# Fitting an antibody to a Streptomyces I36 peptidase inhibitor

How does a binder cover exposed rings, supply hydrogen bonds to bare backbone and accommodate neighbouring opposite charges, all at once? That is the problem posed by this site on a Streptomyces protein of peptidase inhibitor family I36. Every structure and outcome here comes from a model's prediction, not from an experiment.

Target: MKARFRKRAGVGVAALLMTVGTAVASAPPASADVSQCPREHVCVWDNDVAYGEPRWKSTGNLYNLHSEHGMVIVNNGVYFPGADHIRFNVTSGGANYQGCLHYPNDPNRDSFIGAVTLNSAVWGPEC

Starting antibody Fv: VH: EVQLQQSGPELVKPGASVKISCKASGYTDDNLNIHWVKQSHGKSLEWVGYTVSLFDYTGYNQKFKSKATLTLDNSSRTAYMELRSLTSEDSAVYYCVRVEVDHGGAAAMYWGQGTTLTVSS VL: DIKMTQSPSSMYASLGERVTITCKASQGINNGLSWFQQKPGKSPKTLIYRTSRLADGVPSRFSGSGSGQDYSLTISSLEYEDMGIYYCLQYNQEPLTFGAGTKLELK

The two are predicted to dock like this:
Amino acid sequence: MKARFRKRAGVGVAALLMTVGTAVASAPPASADVSQCPREHVCVWDNDVAYGEPRWKSTGNLYNLHSEHGMVIVNNGVYFPGADHIRFNVTSGGANYQGCLHYPNDPNRDSFIGAVTLNSAVWGPEC
Amino acid sequence: EVQLQQSGPELVKPGASVKISCKASGYTDDNLNIHWVKQSHGKSLEWVGYTVSLFDYTGYNQKFKSKATLTLDNSSRTAYMELRSLTSEDSAVYYCVRVEVDHGGAAAMYWGQGTTLTVSS
Amino acid sequence: DIKMTQSPSSMYASLGERVTITCKASQGINNGLSWFQQKPGKSPKTLIYRTSRLADGVPSRFSGSGSGQDYSLTISSLEYEDMGIYYCLQYNQEPLTFGAGTKLELK
């Protein structure tokens, strides 16, 4: 089985390889209701469809969050150069992935299926 | 408590280059976010650009892109601004400003003591 | 570039007086505005960030308000140490831009 993940985008960084996985699921529906993430926050649901309220939310960084049932990560921050994008690092299916959530433009969200650990989500610059 | 210590005043001739430093000390996280501001004649303020240490990222005000080079050495926690091809219009006080990342990208700003640059022939 | 129009350019005020300084942005800036004070020969000191949030160590007589294009800084009861130049800064859009300043002098 093959774990679903997004490749890390970055200059001068070696490609991330994924070798172990679970069944691949499609991305959360575009209609998933992420409006429960308050302004100025990064928010994380412990499911892969953003059902209900986010389990974790912060106006600062987030570290070491785990879910057995997927995650959705949303950036509902405010503009500030160097400090308005969420740079995040996850472990999913035994593979490590680094991503970037934009503000104010898409993509401002990302999702992962199955067991996933959000190692860090840090406010930083454009990717 | 975070403190910013800038390098001392500079008196230089036109056409030269200068490198101003800004060292962050005290308890800070791994991610320094340092902005630079030019203040001419004690009044007019202009944003030059910024560096972010964790991601090795630099952004510029387009007005200053040909004049300034911003760098950051995370191991020494020191940001640098190099100004090149100096003219009298570059004479100013230059501040570094530490941005504390909080509130979803809304951030408190802490100013250095300033570095006076005088360019005279 | 977003133009920040600061008013007044200078003013005289008496100790204990309520003082209000304004900034108008040429377009909405979504509360991405800071106020700072600069005394002669000193570096700036941040007073307010994100329109209304008081920075650490700033006396409660300072307050900020506004939305959209229109923002203000209020000193509820002027103290001697409040003399100096006050600037606004918008950080909703690059390049970050400053007001021209308001010089506050003792009457």

Numbering is sequential along each chain. H: and L: mark the binder's heavy and light chains, and unprefixed residues belong to the target. The site includes a loop from Val78 to Ala83, a strand from Val122 to Gly124 followed by Pro125, and the charged pair Arg39 and Glu40. Each mutant is built on, and compared with, the best design so far.

## 1. H:A107P and L:Y91T

Q: H:Ala107 in CDR-H3 makes no lasting target contact, while L:Tyr91 in CDR-L3 rests on Phe80. What is the predicted effect on binding?

A: Improvement. H:Pro107 meets Phe80, and the smaller L:Thr91 still reaches it. Proline may add nonpolar cover for the ring, though neither mutation is tested alone. Both are carried forward.

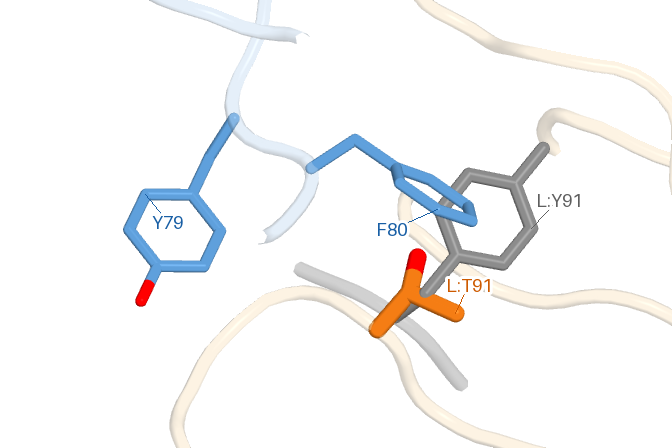
L:Y91T beside Tyr79 and Phe80, with the old side chain gray, the new one orange and target residues blue. These views use one predicted model apiece and draw its polar contacts as dashes; a bond that most other predictions lack is treated as absent in the text.

## 2. H:Y50W, H:F55R and L:T91V

Q: In CDR-H2, H:Tyr50 covers Pro81 and Gly82, and H:Phe55 lies against Arg87, Val122, Gly124 and Pro125. L:Thr91 touches Phe80. Is this mutant worth synthesizing for tighter binding?

A: No, it is predicted to bind far worse. No reliable placement emerges, so its contacts are unknown. Trading a ring for a positive charge near Arg87 is one plausible cause.

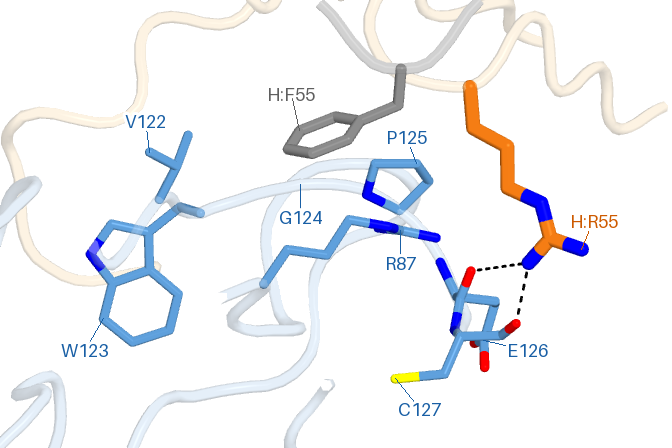
H:F55R with Arg87 and the stretch from Val122 to Cys127.

## 3. H:V101I and H:H103F

Q: In CDR-H3, H:Val101 touches Trp123 and H:His103 grazes Thr59. Do these mutations strengthen the binder's hold?

A: No, predicted binding stays roughly where it was. H:Ile101 reaches Ala83 as well as Trp123, while H:Phe103 still only skims Thr59. The added nonpolar surface probably buries too little to matter, and neither mutation is kept.

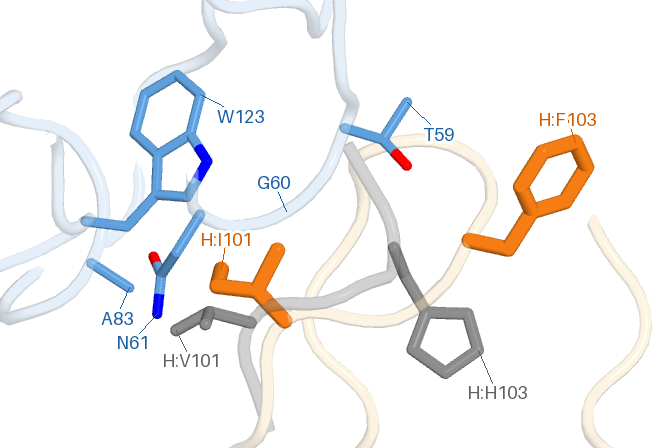
H:V101I and H:H103F near Thr59, Ala83 and Trp123.

## 4. H:Y57K, H:P107K and L:R50E

Q: H:Tyr57 in CDR-H2 touches Pro125, H:Pro107 touches Phe80, and L:Arg50 in CDR-L2 touches Val78. What happens to complex formation?

A: It is predicted to be about unchanged, so none is kept. H:Lys57 retains Pro125, and H:Lys107 contacts Phe80 and Ala83, hydrogen-bonding to the latter's backbone. L:Glu50 forms a salt bridge with Arg39 but sits near the like-charged Glu40. The binder repositions, bringing H:His35 onto Phe80 and Pro81 and taking H:Phe55 off Val122 and Gly124. Gains and losses may cancel.

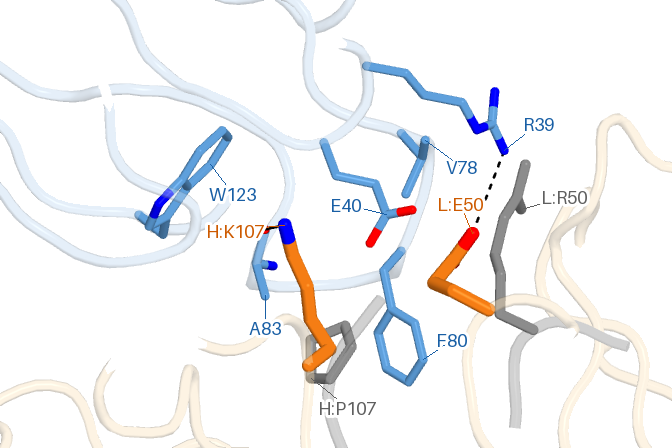
L:R50E and H:P107K with Arg39, Glu40, Phe80 and Ala83.

## 5. H:N33Y and H:Y50L

Q: H:Asn33 in CDR-H1 hydrogen-bonds to the Gly82 backbone, and H:Tyr50 covers Pro81 and Gly82. What is expected relative to the best design so far?

A: Binding is likely improved, and both mutations stay. H:Tyr33 spans Gly82, Ala83 and Trp123 and hydrogen-bonds to the Trp123 backbone. H:Leu50 only brushes Gly82, while L:Asn92 gains Tyr79. The smaller leucine may make room for a tyrosine that bridges loop and strand.

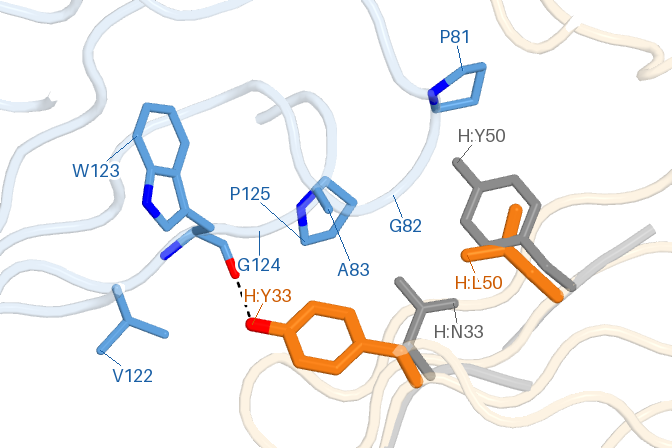
H:N33Y and H:Y50L with Pro81, Gly82, Ala83 and Trp123.

## 6. H:Y33T, H:F55D and L:N92F

Q: H:Tyr33 bridges loop and strand, H:Phe55 covers the patch from Arg87 to Pro125, and L:Asn92 in CDR-L3 touches Tyr79. How does this mutant compare?

A: It is predicted to underperform badly, and the model cannot settle on a bound arrangement. Removing both heavy-chain rings probably costs much buried surface. Any attraction between the aspartate and Arg87 does not appear to compensate.

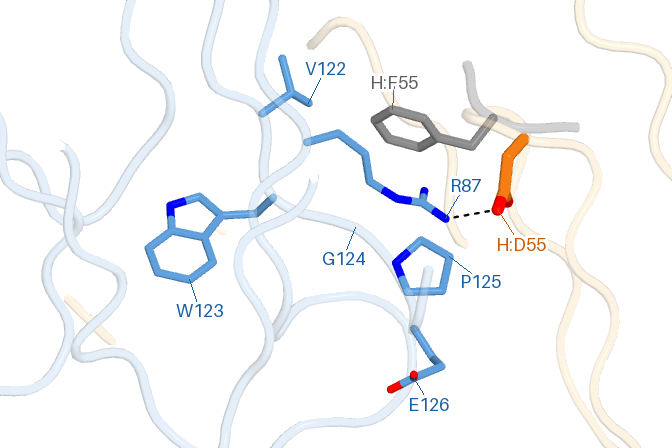
H:F55D with Arg87, Val122, Gly124 and Pro125.

## 7. H:L50F, H:G105D and L:T91R

Q: H:Leu50 brushes Gly82, H:Gly105 in CDR-H3 grazes Glu40, Thr59 and Val78, and L:Thr91 touches Phe80. What is the predicted effect on binding, in brief?

A: Steep decline. H:Phe50 covers Pro81 and Gly82, but H:Asp105 finds no partner and L:Arg91 only skims Tyr79, Phe80 and Pro81. H:Tyr33 leaves Trp123 for Phe80 and Pro81, and H:Val52 loses Pro125. Extra bulk around the loop may pull the binder off the strand.

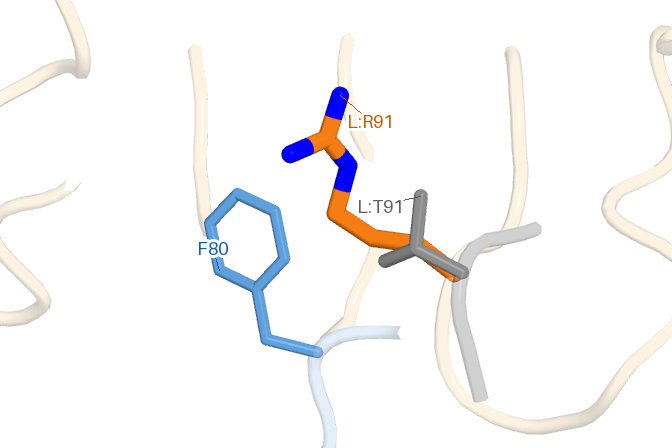
L:T91R beside Phe80.

## 8. H:L54G and L:N92R

Q: H:Leu54 in CDR-H2 touches Val122, and L:Asn92 touches Tyr79. Would this mutant be worth making for tighter binding?

A: Yes, the prediction is better, and both mutations are kept. H:Gly54 gives up Val122, while L:Arg92 lies against Tyr79 and hydrogen-bonds to it. H:Leu50 settles onto Pro81 and Gly82, and H:Val52 onto Gly82. The gain could come from the new bond or from a better-seated CDR-H2.

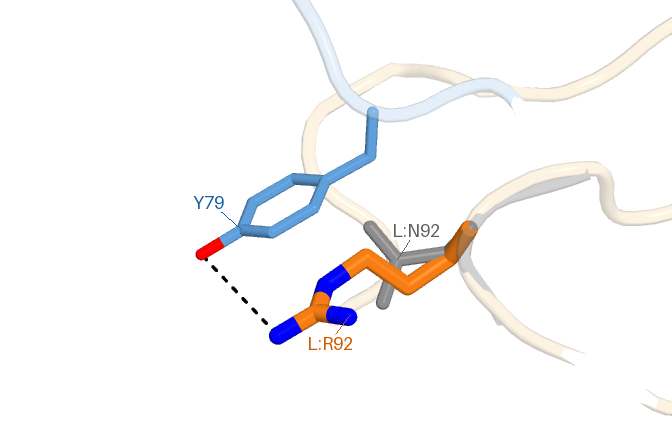
L:N92R beside Tyr79.

## 9. H:Y33W and L:L96I

Q: H:Tyr33 touches Ala83 and Trp123 and bonds to the Trp123 backbone. L:Leu96 in CDR-L3 rests on Pro81. Do these mutations tighten the hold?

A: No, predicted binding gets weaker. H:Trp33 hydrogen-bonds to the backbones of Gly82 and Trp123 but loses Ala83. L:Ile96 keeps Pro81, and L:Arg92 loses its bond to Tyr79. The larger ring may fit less well despite its hydrogen bonding.

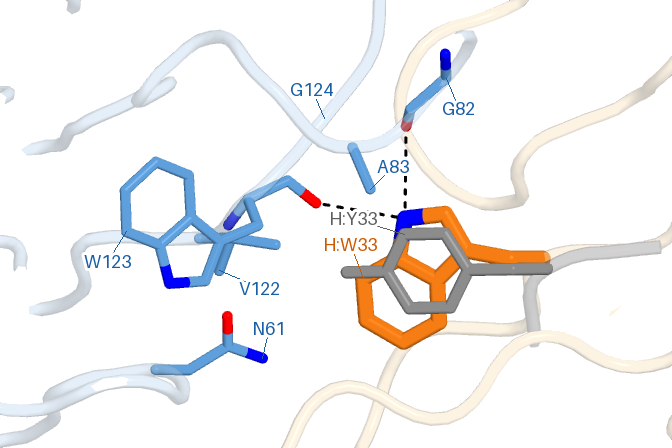
H:Y33W with Gly82, Ala83 and Trp123.

## 10. L:R50E and L:T91Q

Q: L:Arg50 now forms a salt bridge with Glu40 and touches Val78, and L:Thr91 touches Phe80. How does complex formation respond?

A: It is predicted to be strongly disfavoured, with no dependable structure to inspect. Glutamate could repel Glu40, but mutant 4 tolerates L:R50E in another setting. Suspicion therefore also falls on the long, polar glutamine beside Phe80.

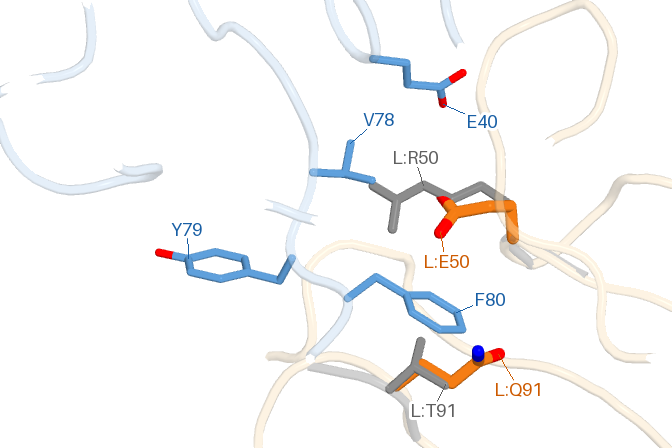
L:R50E and L:T91Q, laid onto the earlier design's pose, with Glu40, Val78, Tyr79 and Phe80.

## 11. H:G104H, H:P107R and L:N30D

Q: H:Gly104 in CDR-H3 has no regular partner, H:Pro107 touches Phe80, and L:Asn30 in CDR-L1 touches Tyr79. What is expected against the best design so far?

A: Binding is likely improved, and all three are carried forward. H:Arg107 lies along Phe80, Ala83 and Trp123 and hydrogen-bonds to the backbones of Thr59 and Ala83. Arginine plausibly suits this spot because its stem covers nonpolar surface while its tip donates to carbonyls. L:Asp30 forms a salt bridge with Arg39, although L:Arg50 now sits near that same positive charge. H:His104 stays uninvolved.

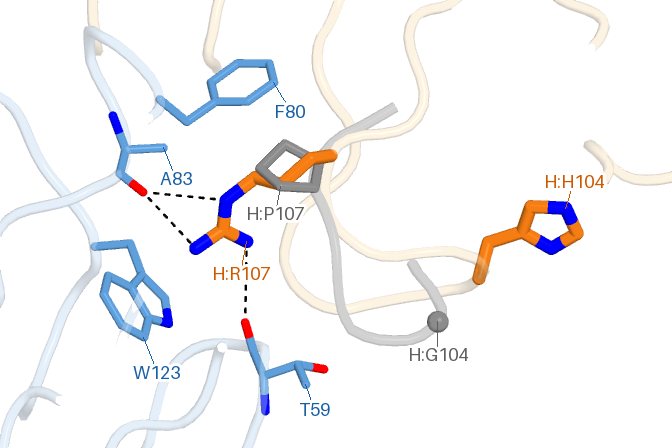
H:P107R and H:G104H with Thr59, Phe80, Ala83 and Trp123.

## 12. H:Y33F, H:L50W and L:R53L

Q: H:Tyr33 links Gly82 and Ala83 to Trp123, H:Leu50 covers Pro81 and Gly82, and L:Arg53 in CDR-L2 forms a salt bridge with Glu40. How does this mutant fare?

A: It is predicted to underperform by a wide margin. H:Phe33, lacking the hydroxyl, keeps Gly82 and Ala83 but loses Trp123, as does H:Arg107. H:Trp50 moves to Gly82 and Pro125, H:Val52 loses Gly82, and L:Leu53 abandons Glu40. Lost polar anchors and crowding could both contribute.

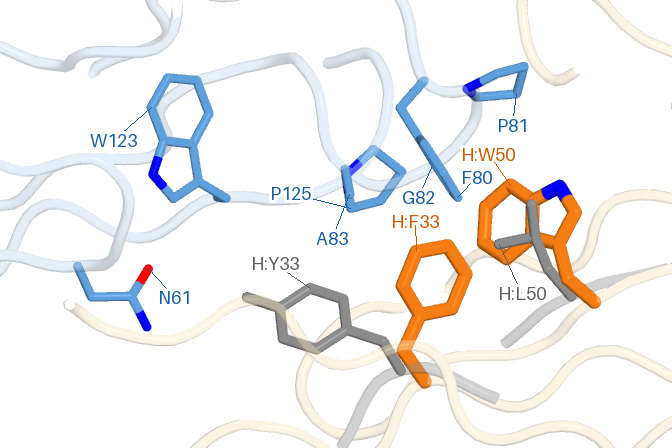
H:Y33F and H:L50W with Pro81, Gly82, Trp123 and Pro125.

## 13. H:N31F and H:H35I

Q: In CDR-H1, H:Asn31 grazes Asn61, Tyr63 and Val122, while H:His35 grazes Phe80 and Pro81. Which word describes the predicted effect on binding?

A: Decline. H:Phe31 rests on Val122, but H:Ile35 loses touch with the target. H:Tyr33 no longer lies against Trp123, H:Leu50 loses Gly82, and H:Val52 loses Pro125. These lightly engaged positions may help align their neighbours.

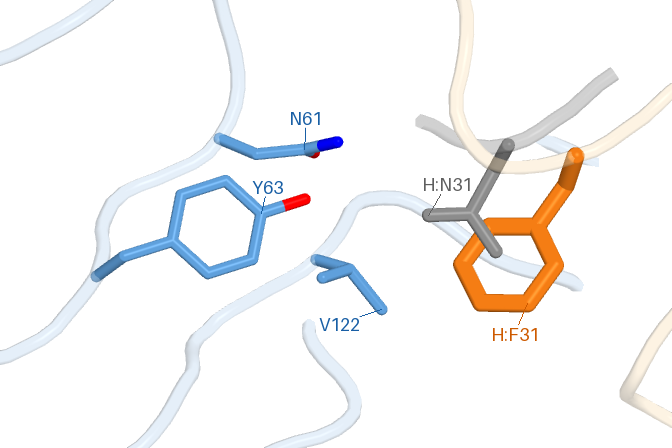
H:N31F with Asn61, Tyr63 and Val122.

## 14. H:F55S, H:V99W and H:R107S

Q: H:Phe55 covers its patch by the strand, H:Val99 in CDR-H3 touches Phe80, and H:Arg107 ties together Thr59, Phe80, Ala83 and Trp123. Does this mutant merit synthesis?

A: No, it is expected to bind much worse. The binder sits differently, H:Ser55 keeps only Pro125, and both H:Trp99 and H:Ser107 are disengaged. The serines are probably too short, and tryptophan may be too large for valine's place.

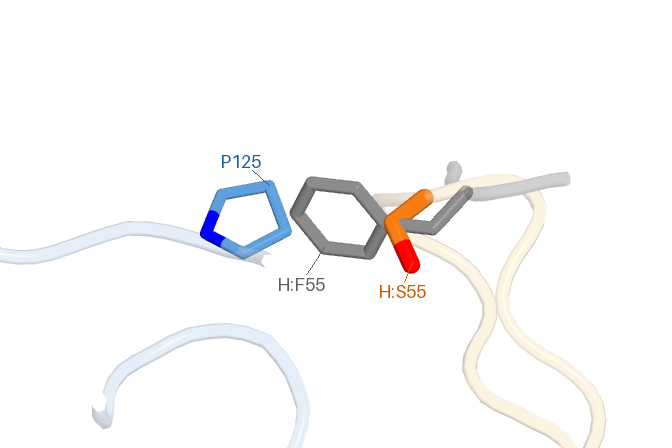
H:F55S beside Pro125, with the old binder laid onto the new pose.

## 15. H:Y33H and H:L50Y

Q: H:Tyr33 reaches across Gly82 and Ala83 to bond with Trp123, and H:Leu50 covers Pro81 and Gly82. Is the hold strengthened?

A: No, it is predicted to weaken. H:His33 retains only Gly82. H:Tyr50 keeps leucine's contacts and hydrogen-bonds to the Gly82 backbone, while H:Tyr57 gains Glu126 and H:Val52 loses Gly82. Histidine seems too short to reach the strand, a loss the new contacts apparently cannot repay.

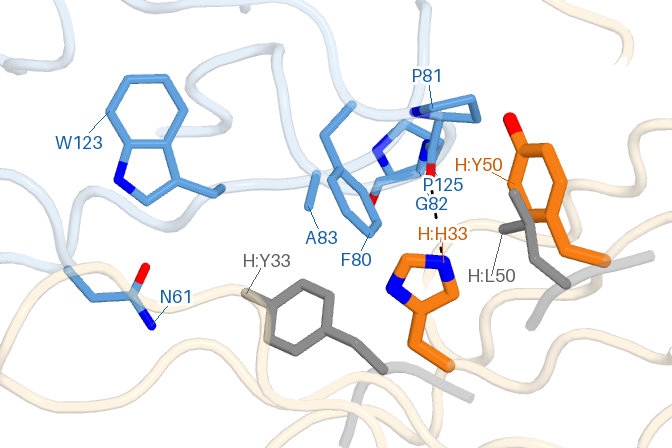
H:Y33H and H:L50Y with Pro81, Gly82, Ala83 and Trp123.

## 16. L:R50G and L:L96I

Q: L:Arg50 touches Val78 near the like-charged Arg39, and L:Leu96 rests on Pro81. What happens to complex formation?

A: It is predicted to be essentially unaffected, so neither mutation stays. L:Gly50 sheds both contact and repulsion, which may offset each other. L:Ile96 keeps Pro81, H:His35 bonds to the Pro81 backbone, and H:Asp102 bonds to Thr59. Tolerance of L:L96I here points toward H:Y33W as the trouble in mutant 9.

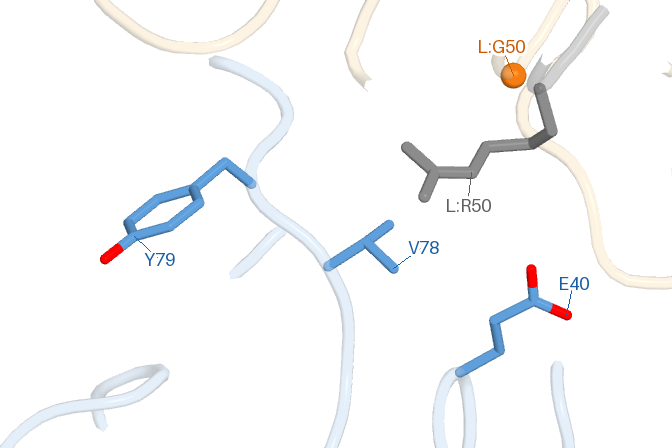
L:R50G with Glu40, Val78 and Tyr79.

## 17. L:R92W and L:Q93V

Q: In CDR-L3, L:Arg92 lies against Tyr79 and L:Gln93 skims Pro81. What is expected relative to the best design so far?

A: Binding is likely comparable, and neither is kept. L:Trp92 still covers Tyr79, and L:Val93 remains marginal at Pro81. Either a long or a broad side chain seems adequate against Tyr79.

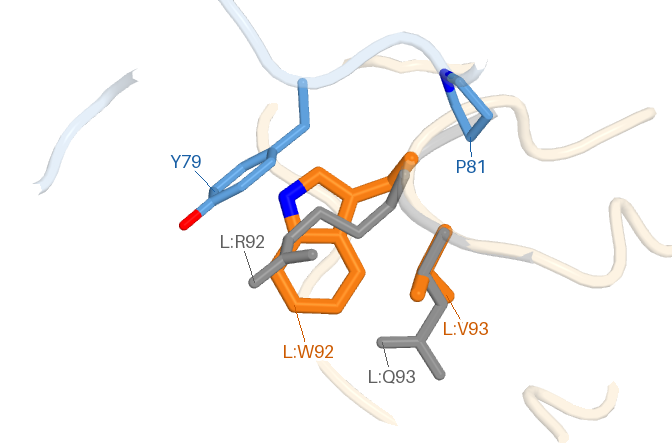
L:R92W and L:Q93V with Tyr79 and Pro81.

## What this target wants

Mutant 11 is the best overall, with a confidently modelled interface and predicted binding far better than the start. It carries H:N33Y, H:Y50L, H:L54G, H:G104H, H:P107R (originally alanine), L:N30D, L:Y91T and L:N92R.

Final design: VH: EVQLQQSGPELVKPGASVKISCKASGYTDDNLYIHWVKQSHGKSLEWVGLTVSGFDYTGYNQKFKSKATLTLDNSSRTAYMELRSLTSEDSAVYYCVRVEVDHHGARAMYWGQGTTLTVSS VL: DIKMTQSPSSMYASLGERVTITCKASQGIDNGLSWFQQKPGKSPKTLIYRTSRLADGVPSRFSGSGSGQDYSLTISSLEYEDMGIYYCLQTRQEPLTFGAGTKLELK

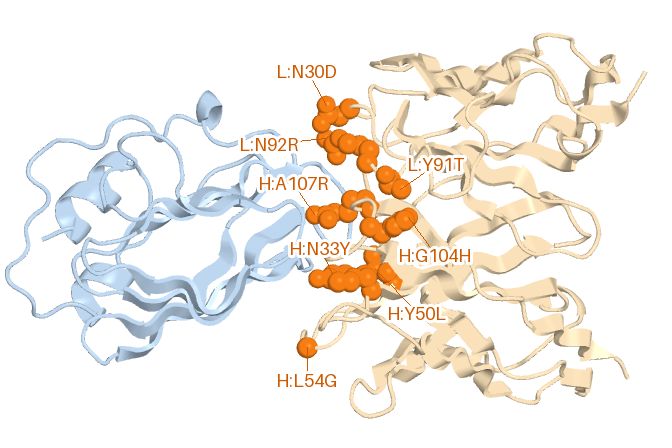
The whole final complex, with the target pale blue, the binder pale orange and side chains that differ from the start as orange spheres.

Because mutations come in groups, preferences at single positions are inferences. The predictions favour enclosing Phe80 and Pro81 with modestly sized side chains: H:Val99, H:Met109 and L:Thr91 at Phe80, and H:Leu50 and L:Leu96 at Pro81. They also favour residues that combine nonpolar contact with backbone hydrogen bonds, namely H:Tyr33 reaching Trp123 and H:Arg107 reaching Thr59 and Ala83.

H:Phe55 supplies a ring for the patch formed by Arg87, Val122, Gly124 and Pro125. At the edge, L:Asp30 pairs with Arg39 and L:Arg53 with Glu40, while Tyr79 accepts arginine or tryptophan at L:92.

The predictions weigh against polar or charged replacements for H:Phe55, substitutes for H:Tyr33, aromatic rings in place of H:Leu50, and valine, arginine or glutamine at L:91. Above all, they discourage adding a contact at the cost of the bridge between the Phe80 loop and the Trp123 strand.